Substitutions in an antibody Fv modelled against alkB homolog 7

The target is the mitochondrial alpha-ketoglutarate-dependent dioxygenase alkB homolog 7 (isoform X3): MNSLIGMMSAIHGYRETERAKWNEENTKIINKVRVKAFPPGKPQLKFVHVLDLAAEGKIKPHVDSIRFCGDIIAGLSLLSDSVMRLTMVNHEEECKHDFFLPRRSLYIMSGIARQKYNHEVLGPEESIFEGKPVPRARRISIICRCEAESECD

The starting Fv is: VH: EVQLVESGGGVVQPGGSLRLSCAASGFTFSGYWMSWIRQAPGKGLEWVSGISPKGTYTYYRDSVKGRFTISRDNSRKTLYLQMNSLRAEDTAVYYCARFDFTYEDAIGYAYWGQGTTVTVSS VL: DIVMTQTPLSLPVTPGEPASISCRSNQDLSGGPFPNALEWYLQKPGQSPRLLIYKASNRLSGVPDRFSGSGAGTDFTLRISRVEAEDVGVYYCMQSHNDFDTFGQGTKVDIK

The predicted pose of the binder on its target:
Amino acid sequence: MNSLIGMMSAIHGYRETERAKWNEENTKIINKVRVKAFPPGKPQLKFVHVLDLAAEGKIKPHVDSIRFCGDIIAGLSLLSDSVMRLTMVNHEEECKHDFFLPRRSLYIMSGIARQKYNHEVLGPEESIFEGKPVPRARRISIICRCEAESECD
Amino acid sequence: EVQLVESGGGVVQPGGSLRLSCAASGFTFSGYWMSWIRQAPGKGLEWVSGISPKGTYTYYRDSVKGRFTISRDNSRKTLYLQMNSLRAEDTAVYYCARFDFTYEDAIGYAYWGQGTTVTVSS
Amino acid sequence: DIVMTQTPLSLPVTPGEPASISCRSNQDLSGGPFPNALEWYLQKPGQSPRLLIYKASNRLSGVPDRFSGSGAGTDFTLRISRVEAEDVGVYYCMQSHNDFDTFGQGTKVDIK
Repeated sequence: MNSLIGMMSAIHGYRETERAKWNEENTKIINKVRVKAFPPGKPQLKFVHVLDLAAEGKIKPHVDSIRFCGDIIAGLSLLSDSVMRLTMVNHEEECKHDFFLPRRSLYIMSGIARQKYNHEVLGPEESIFEGKPVPRARRISIICRCEAESECD
Repeated sequence: EVQLVESGGGVVQPGGSLRLSCAASGFTFSGYWMSWIRQAPGKGLEWVSGISPKGTYTYYRDSVKGRFTISRDNSRKTLYLQMNSLRAEDTAVYYCARFDFTYEDAIGYAYWGQGTTVTVSS
Repeated sequence: DIVMTQTPLSLPVTPGEPASISCRSNQDLSGGPFPNALEWYLQKPGQSPRLLIYKASNRLSGVPDRFSGSGAGTDFTLRISRVEAEDVGVYYCMQSHNDFDTFGQGTKVDIK
């Protein structure tokens, strides 16, 4: 009961928006991400997802829908260091991998990691990497995605 | 105009098999996620199975997994549901439905067929 | 598995008065590329379901403005500001947040 209530509270710890238009400096940064993450000619979603996560917030384990999003997801992790955890769908207790995401880092999630693993961003109470605390602050992520299967062929 | 027409329903004994078809017209069939959704007599709507536009990914509710197989033939613009090991609780009207979305929004099942009736009785 | 729970399951209404239907998810539907992928459908007797609301609050073209949706995360509401006789039927919420769609149980709206 208390863990469910805590998870529900963390839902209110962030804001999000989608943007297709950016100033010149941010457009250059987003284009660099897109060139790095997506093969030439891969159809990309025009809107970039902006997620503004409060210092106390977390992102719960999930797999992005195959229906709405293609096989490559790229994110800029800004403002805060954080820990991203991947847990294998249906084997969450025995197959778990943590990744340190420094602030201003780029991550690219594809293949089995994108499709067969839940991903989450740990809240401040759980934010530990290799035995050392990773302090959480406000985190902004800029997420670029490719189009779902129907346009990638 | 978008049209979806289901066929292949009928009466079958428990343990039997049926194959449902859904003929699609009026849109680019190969571009859409498609699903089978059923409704038992006097009961609510129940999603059964979904399939990606190219057929690479298939999804099933737990109660039908291993017994039902969703498939599609994009050249014939037809969606299929192969139903094996049928049980009484599979008795329902089965709808074919097209899932719509835009680049920023999941919209949902905006287009449905009229349904085909499956009755599993001894 | 995401479970959608509707309340009430039966809703007798008087024409001209407001009506409200609640839909609750056991999991948060925020997050991912398409947050709050929650739809409302109306099924009139003898008909296929009709989509009314998508992404919790957007009316589909051709749906009267007396229908409105609200909510985010785990709690969602469909409101009919002034019920009309043609609004009778069974209303369903559905989540399409992941690739396994889930309907609520349905709410039968009927005239008192």

Residues are numbered sequentially along each chain, not by an antibody scheme. Binder residues carry a VH or VL label, and unlabelled residues belong to the target. All structures and binding outcomes here are computed, and none is measured.

The site centres on a target loop comprising Ser65, Ile66, Arg67 and Phe68, which CDR-H3 and CDR-L3 engage together. Around it, CDR-H2 reaches Gln115 and the acidic tail near Glu149, CDR-H3 touches Phe47, and CDR-L1 meets Arg145.

1. The variant with VH Pro53Arg and VL Asp99Ile is predicted to bind far less avidly than the starting design. In CDR-L3, VL Asp99 originally hydrogen-bonds to Ser65 and the backbone of Ile66 and Arg67, which isoleucine's side chain cannot do. In CDR-H2, VH Pro53 only grazes Glu149 and Ser150. The candidate yields no reliable pose, so the lost hydrogen bonds are only a plausible cause, and both substitutions are dropped.

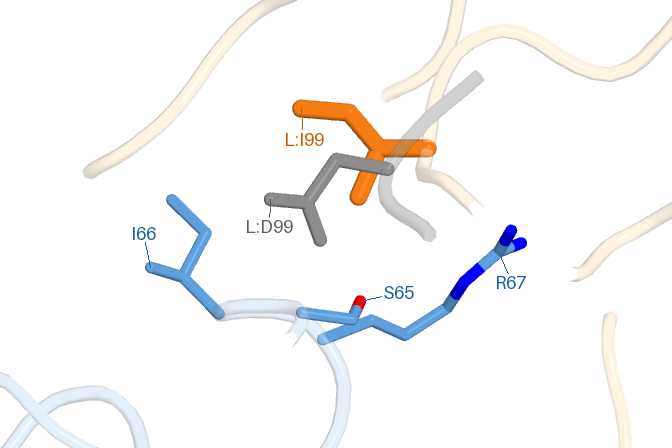
VL Asp99Ile is shown beside Ser65, Ile66 and Arg67, with the old side chain gray, the new one orange and target residues blue. Each close-up shows one of several predicted models, with close polar atoms joined by dashes; the text goes by what most predictions agree on, which may be fewer bonds.

2. Adding VH Ser52Thr should leave predicted binding about the same. Threonine preserves this CDR-H2 hydroxyl's hydrogen bond to Glu149 and adds packing against it. The pose shifts and VH Thr56 gains a backbone hydrogen bond to Glu149, without evident benefit. The starting design stays.

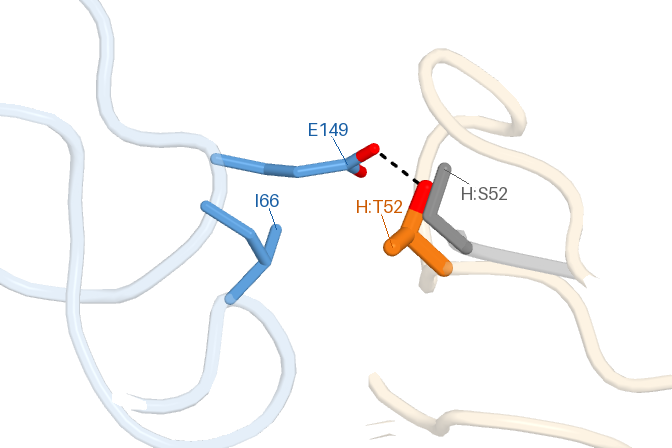
VH Ser52Thr is shown with Ile66 and Glu149.

3. Within CDR-L1, VL Phe34Asn does not appreciably alter predicted affinity. Asparagine packs against Phe68 as phenylalanine did, and VH Glu104 gains a hydrogen bond to the Lys46 backbone. An aromatic ring appears dispensable here, but the substitution is not kept.

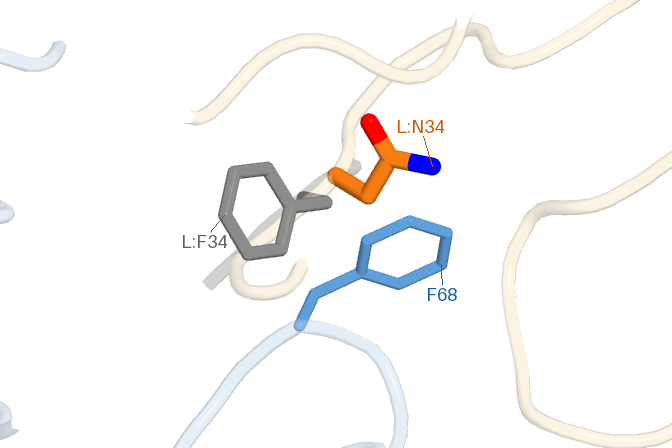
VL Phe34Asn is shown with Phe68.

4. The VH Lys54Tyr variant shows reduced binding in the model and is discarded. The CDR-H2 lysine hydrogen-bonds with Glu149 and lies against Asp153, whereas the tyrosine candidate has no dependable pose. A flexible, positive side chain probably suits this acidic tail better than a neutral ring.

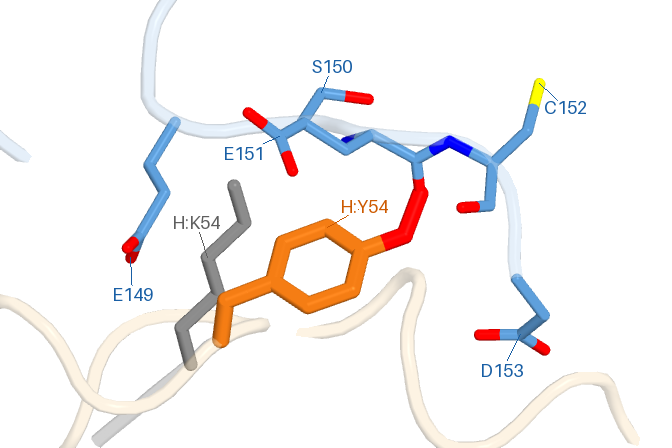
VH Lys54Tyr is shown with the target segment from Glu149 to Asp153.

5. The predicted complex bearing VL Ser30Asn is about as tight as the starting one. This CDR-L1 position is peripheral, with serine brushing Tyr14 and asparagine brushing Met8. The pose shifts and VH Thr56 again gains a backbone hydrogen bond to Glu149, but the starting design stays.

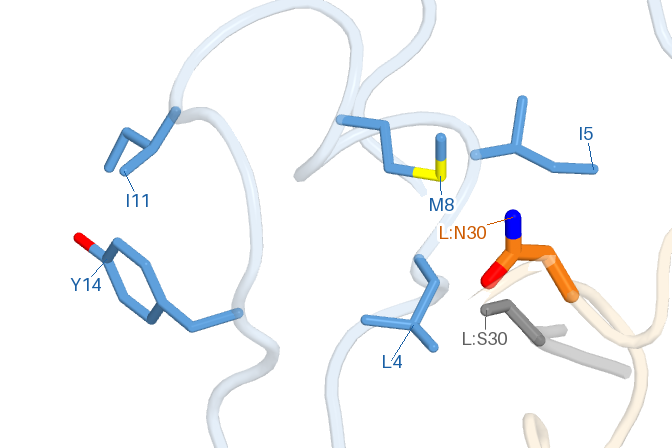
VL Ser30Asn is shown near Met8, Ile11 and Tyr14.

6. The VL Ser96Ile variant is expected to bind about as well as the starting design. Both side chains at this CDR-L3 position make only marginal contact with Arg67 and Phe68. In a shifted pose, VH Gly55 and VH Thr56 gain backbone hydrogen bonds to Glu149, while VH Tyr57 loses its hydrogen bond to Gln115. The changes may offset each other, and the substitution is not kept.

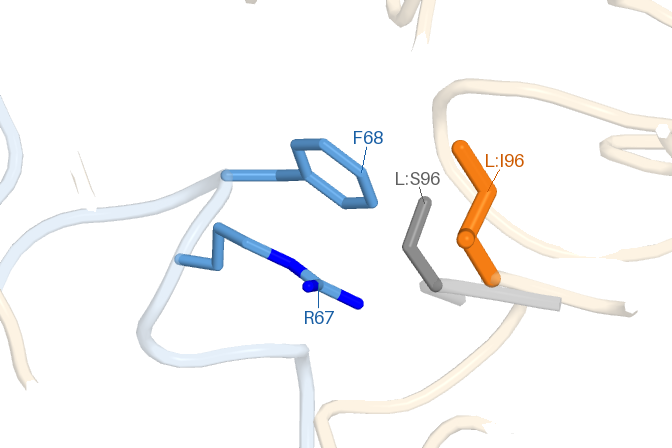
VL Ser96Ile is shown with Arg67 and Phe68.

7. Adding VH Tyr57Phe should make predicted binding tighter. The CDR-H2 tyrosine packs against Ile66 and hydrogen-bonds to Gln115, while phenylalanine packs against both. The ring seems to be the useful part, and the hydroxyl's bond may not repay the cost of removing it from water. This becomes the best design so far.

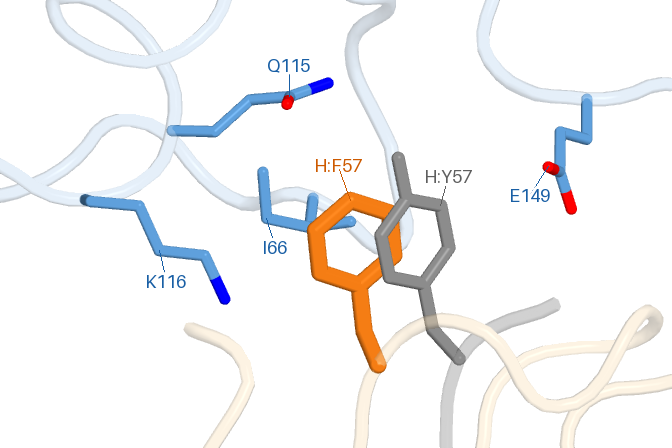
VH Tyr57Phe is shown with Ile66, Gln115, Lys116 and Glu149.

8. Within CDR-H3, VH Phe101Tyr and VH Tyr103Pro together increase predicted affinity. In the best design so far, VH Phe101 only skims Arg67 and VH Tyr103 only skims Leu45. Now VH Tyr101 packs against Phe68, VH Pro103 packs against Glu147, and the VL Ser96 backbone hydrogen-bonds to Arg67. Proline may stiffen the loop in a shape that seats the nearby ring, although neither substitution is tested alone. Both are carried forward.

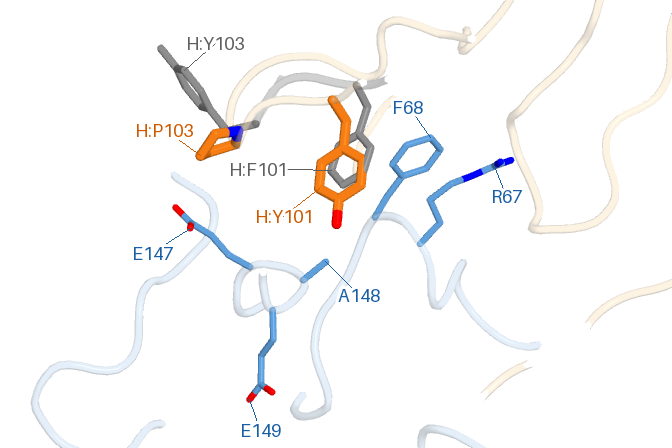
VH Phe101Tyr and VH Tyr103Pro are shown with Arg67, Phe68 and Glu147 to Glu149.

9. The variant with VH Lys54Asn and VH Tyr101Asp shows reduced binding in the model. Asparagine still touches Glu151 but loses the salt bridge that lysine makes with it in the best design so far. Aspartate gives up the ring's packing on Phe68, barely reaching it or Arg67. VH Pro53 gains contact with Ser150, while VL Ser96 loses its bond to Arg67. Either substitution could be responsible, and neither is kept.

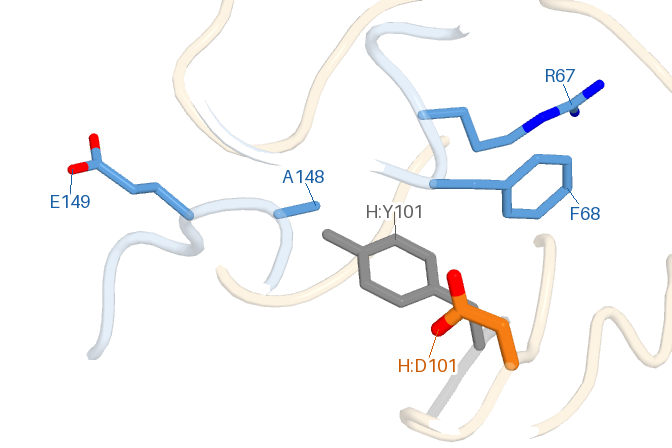
VH Tyr101Asp is shown with Arg67, Phe68, Ala148 and Glu149.

10. The predicted complex bearing VH Ser30Ala and VL Asp99Val is far looser than that of the best design so far. No reliable pose emerges. VH Ser30, in CDR-H1, has no consistent target contact to lose, whereas valine removes the carboxylate that holds the Ser65 to Arg67 segment. VL Asp99Val is therefore the likelier cause, and both are dropped.

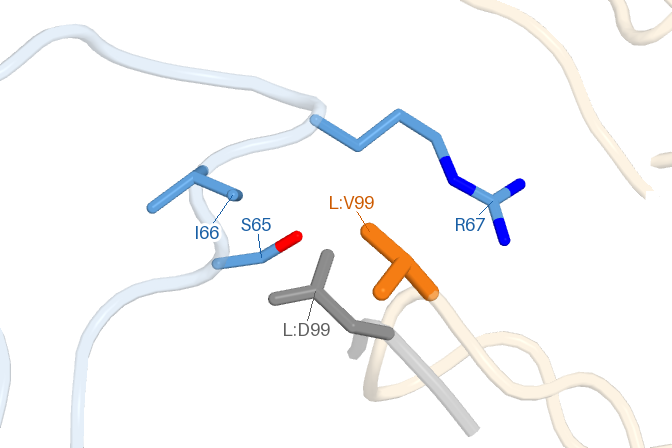
VL Asp99Val is shown with Ser65, Ile66 and Arg67.

11. The VL Phe34Met variant is predicted to bind more avidly than the best design so far, and replaces it. Methionine keeps the packing on Phe68, and neighbouring VL Pro33 gains contact with Asp64. Since asparagine brought no gain here earlier, a side chain both flexible and nonpolar may help CDR-L1 settle, though the contacts only partly explain the result.

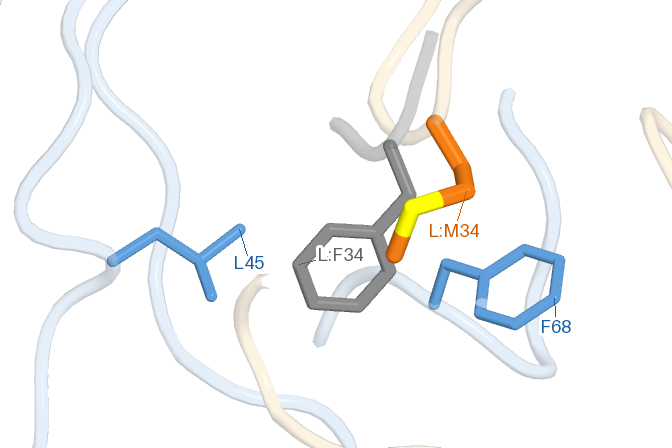
VL Phe34Met is shown with Leu45 and Phe68.

12. Adding VL Gly32Lys and VL Pro33Gly should make predicted binding weaker. Lysine exchanges glycine's backbone hydrogen bond to His49 for one to Glu16, packs against His62 and forms a salt bridge with Asp64. However, proline's packing on Asp64, Phe68, Cys69 and Arg145 shrinks to a glancing contact with Arg145. VH Tyr101 gains packing on Arg67, but VL Pro35 leaves His49 and VL Ser96 loses its bond to Arg67. The new contacts apparently cannot compensate for a less snug CDR-L1, and the pair is dropped.

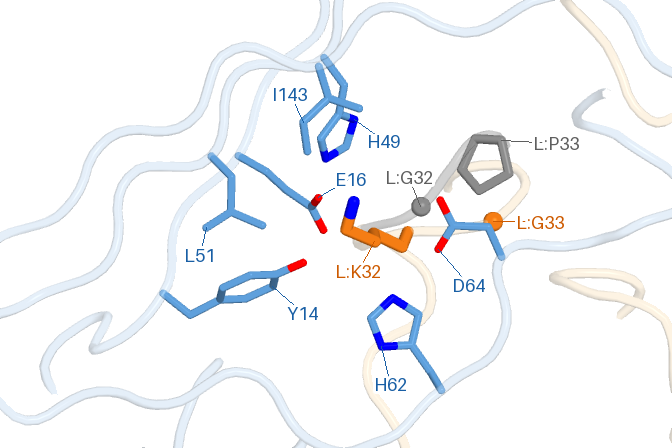
VL Gly32Lys and VL Pro33Gly are shown with Glu16, His49, His62 and Asp64.

13. Together, VH Ala106Gln and VL Asp99Ser greatly decrease predicted affinity. In CDR-H3, alanine's packing on Phe68 gives way to glutamine's on Arg67. Serine, though polar, loses the aspartate's hydrogen bonds and scarcely reaches Arg67. The pose shifts, separating VL Gly32 and VL Pro35 from His49 and breaking the VL Ser96 bond to Arg67. The result again points to VL Asp99, although glutamine's bulk may contribute. Neither is kept.

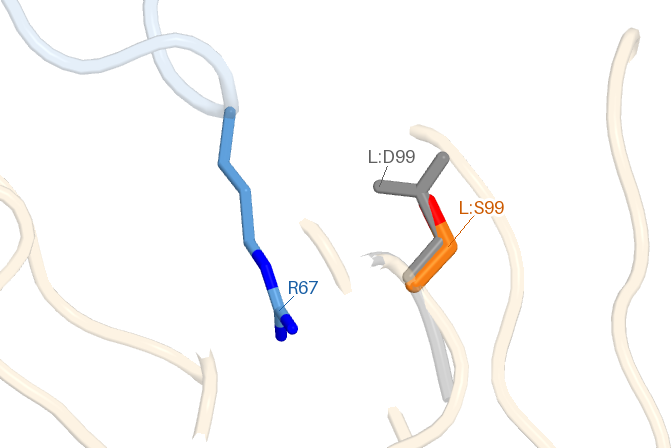
VL Asp99Ser is shown with Arg67, with the old binder laid onto the new pose.

14. The VH Ser30Gln variant shows essentially unchanged binding in the model. Serine and glutamine alike only brush Glu151, consistent with a position at the edge of the interface. The best design so far stays.

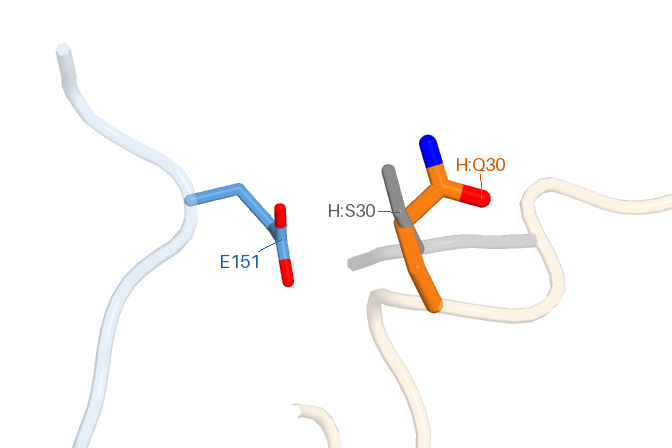
VH Ser30Gln is shown with Glu151.

The best design overall is candidate 11, carrying VH Tyr57Phe, VH Phe101Tyr, VH Tyr103Pro and VL Phe34Met. It has a confidently modelled interface and is predicted to bind far better than the starting Fv.

Its sequence is: VH: EVQLVESGGGVVQPGGSLRLSCAASGFTFSGYWMSWIRQAPGKGLEWVSGISPKGTFTYYRDSVKGRFTISRDNSRKTLYLQMNSLRAEDTAVYYCARFDYTPEDAIGYAYWGQGTTVTVSS VL: DIVMTQTPLSLPVTPGEPASISCRSNQDLSGGPMPNALEWYLQKPGQSPRLLIYKASNRLSGVPDRFSGSGAGTDFTLRISRVEAEDVGVYYCMQSHNDFDTFGQGTKVDIK

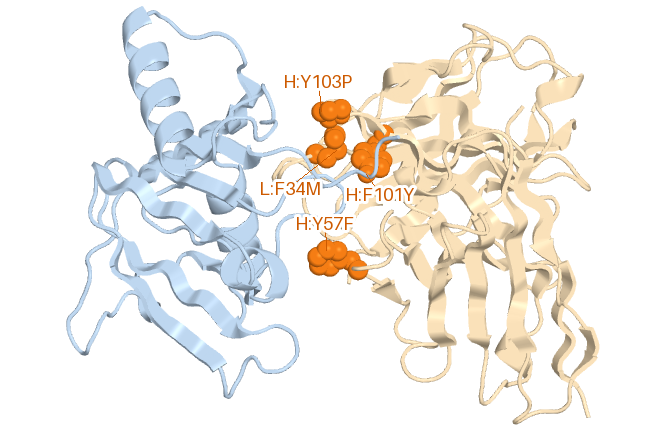
The final complex is shown with the target pale blue, the binder pale orange and the side chains that differ from the start as orange spheres.

The predictions favor a binder that holds the Ser65 to Arg67 segment with polar groups and surrounds Phe68 with nonpolar ones. VL Asp99 supplies hydrogen bonds, VL Asp101 forms a salt bridge with Arg67, and VH Trp33 and VH Phe99 pack against that arginine. Around Phe68, the favored set is VH Phe99, VH Tyr101 (paired with VH Pro103), the small VH Ala106, VL Pro33 and the flexible VL Met34. Farther out, the models prefer phenylalanine at VH 57 against Ile66 and Gln115, and a positive lysine at VH 54 beside Glu149 and Glu151.

The predictions most strongly disfavor candidates that replace VL Asp99, although each also carries a second substitution. They likewise disfavor removing the charge at VH 54 and, from paired substitutions, putting aspartate at VH 101 or disturbing VL Gly32 and VL Pro33. The single substitutions tried at VH 30, VH 52, VL 30 and VL 96 make little predicted difference, even when they add hydrogen bonds to Glu149.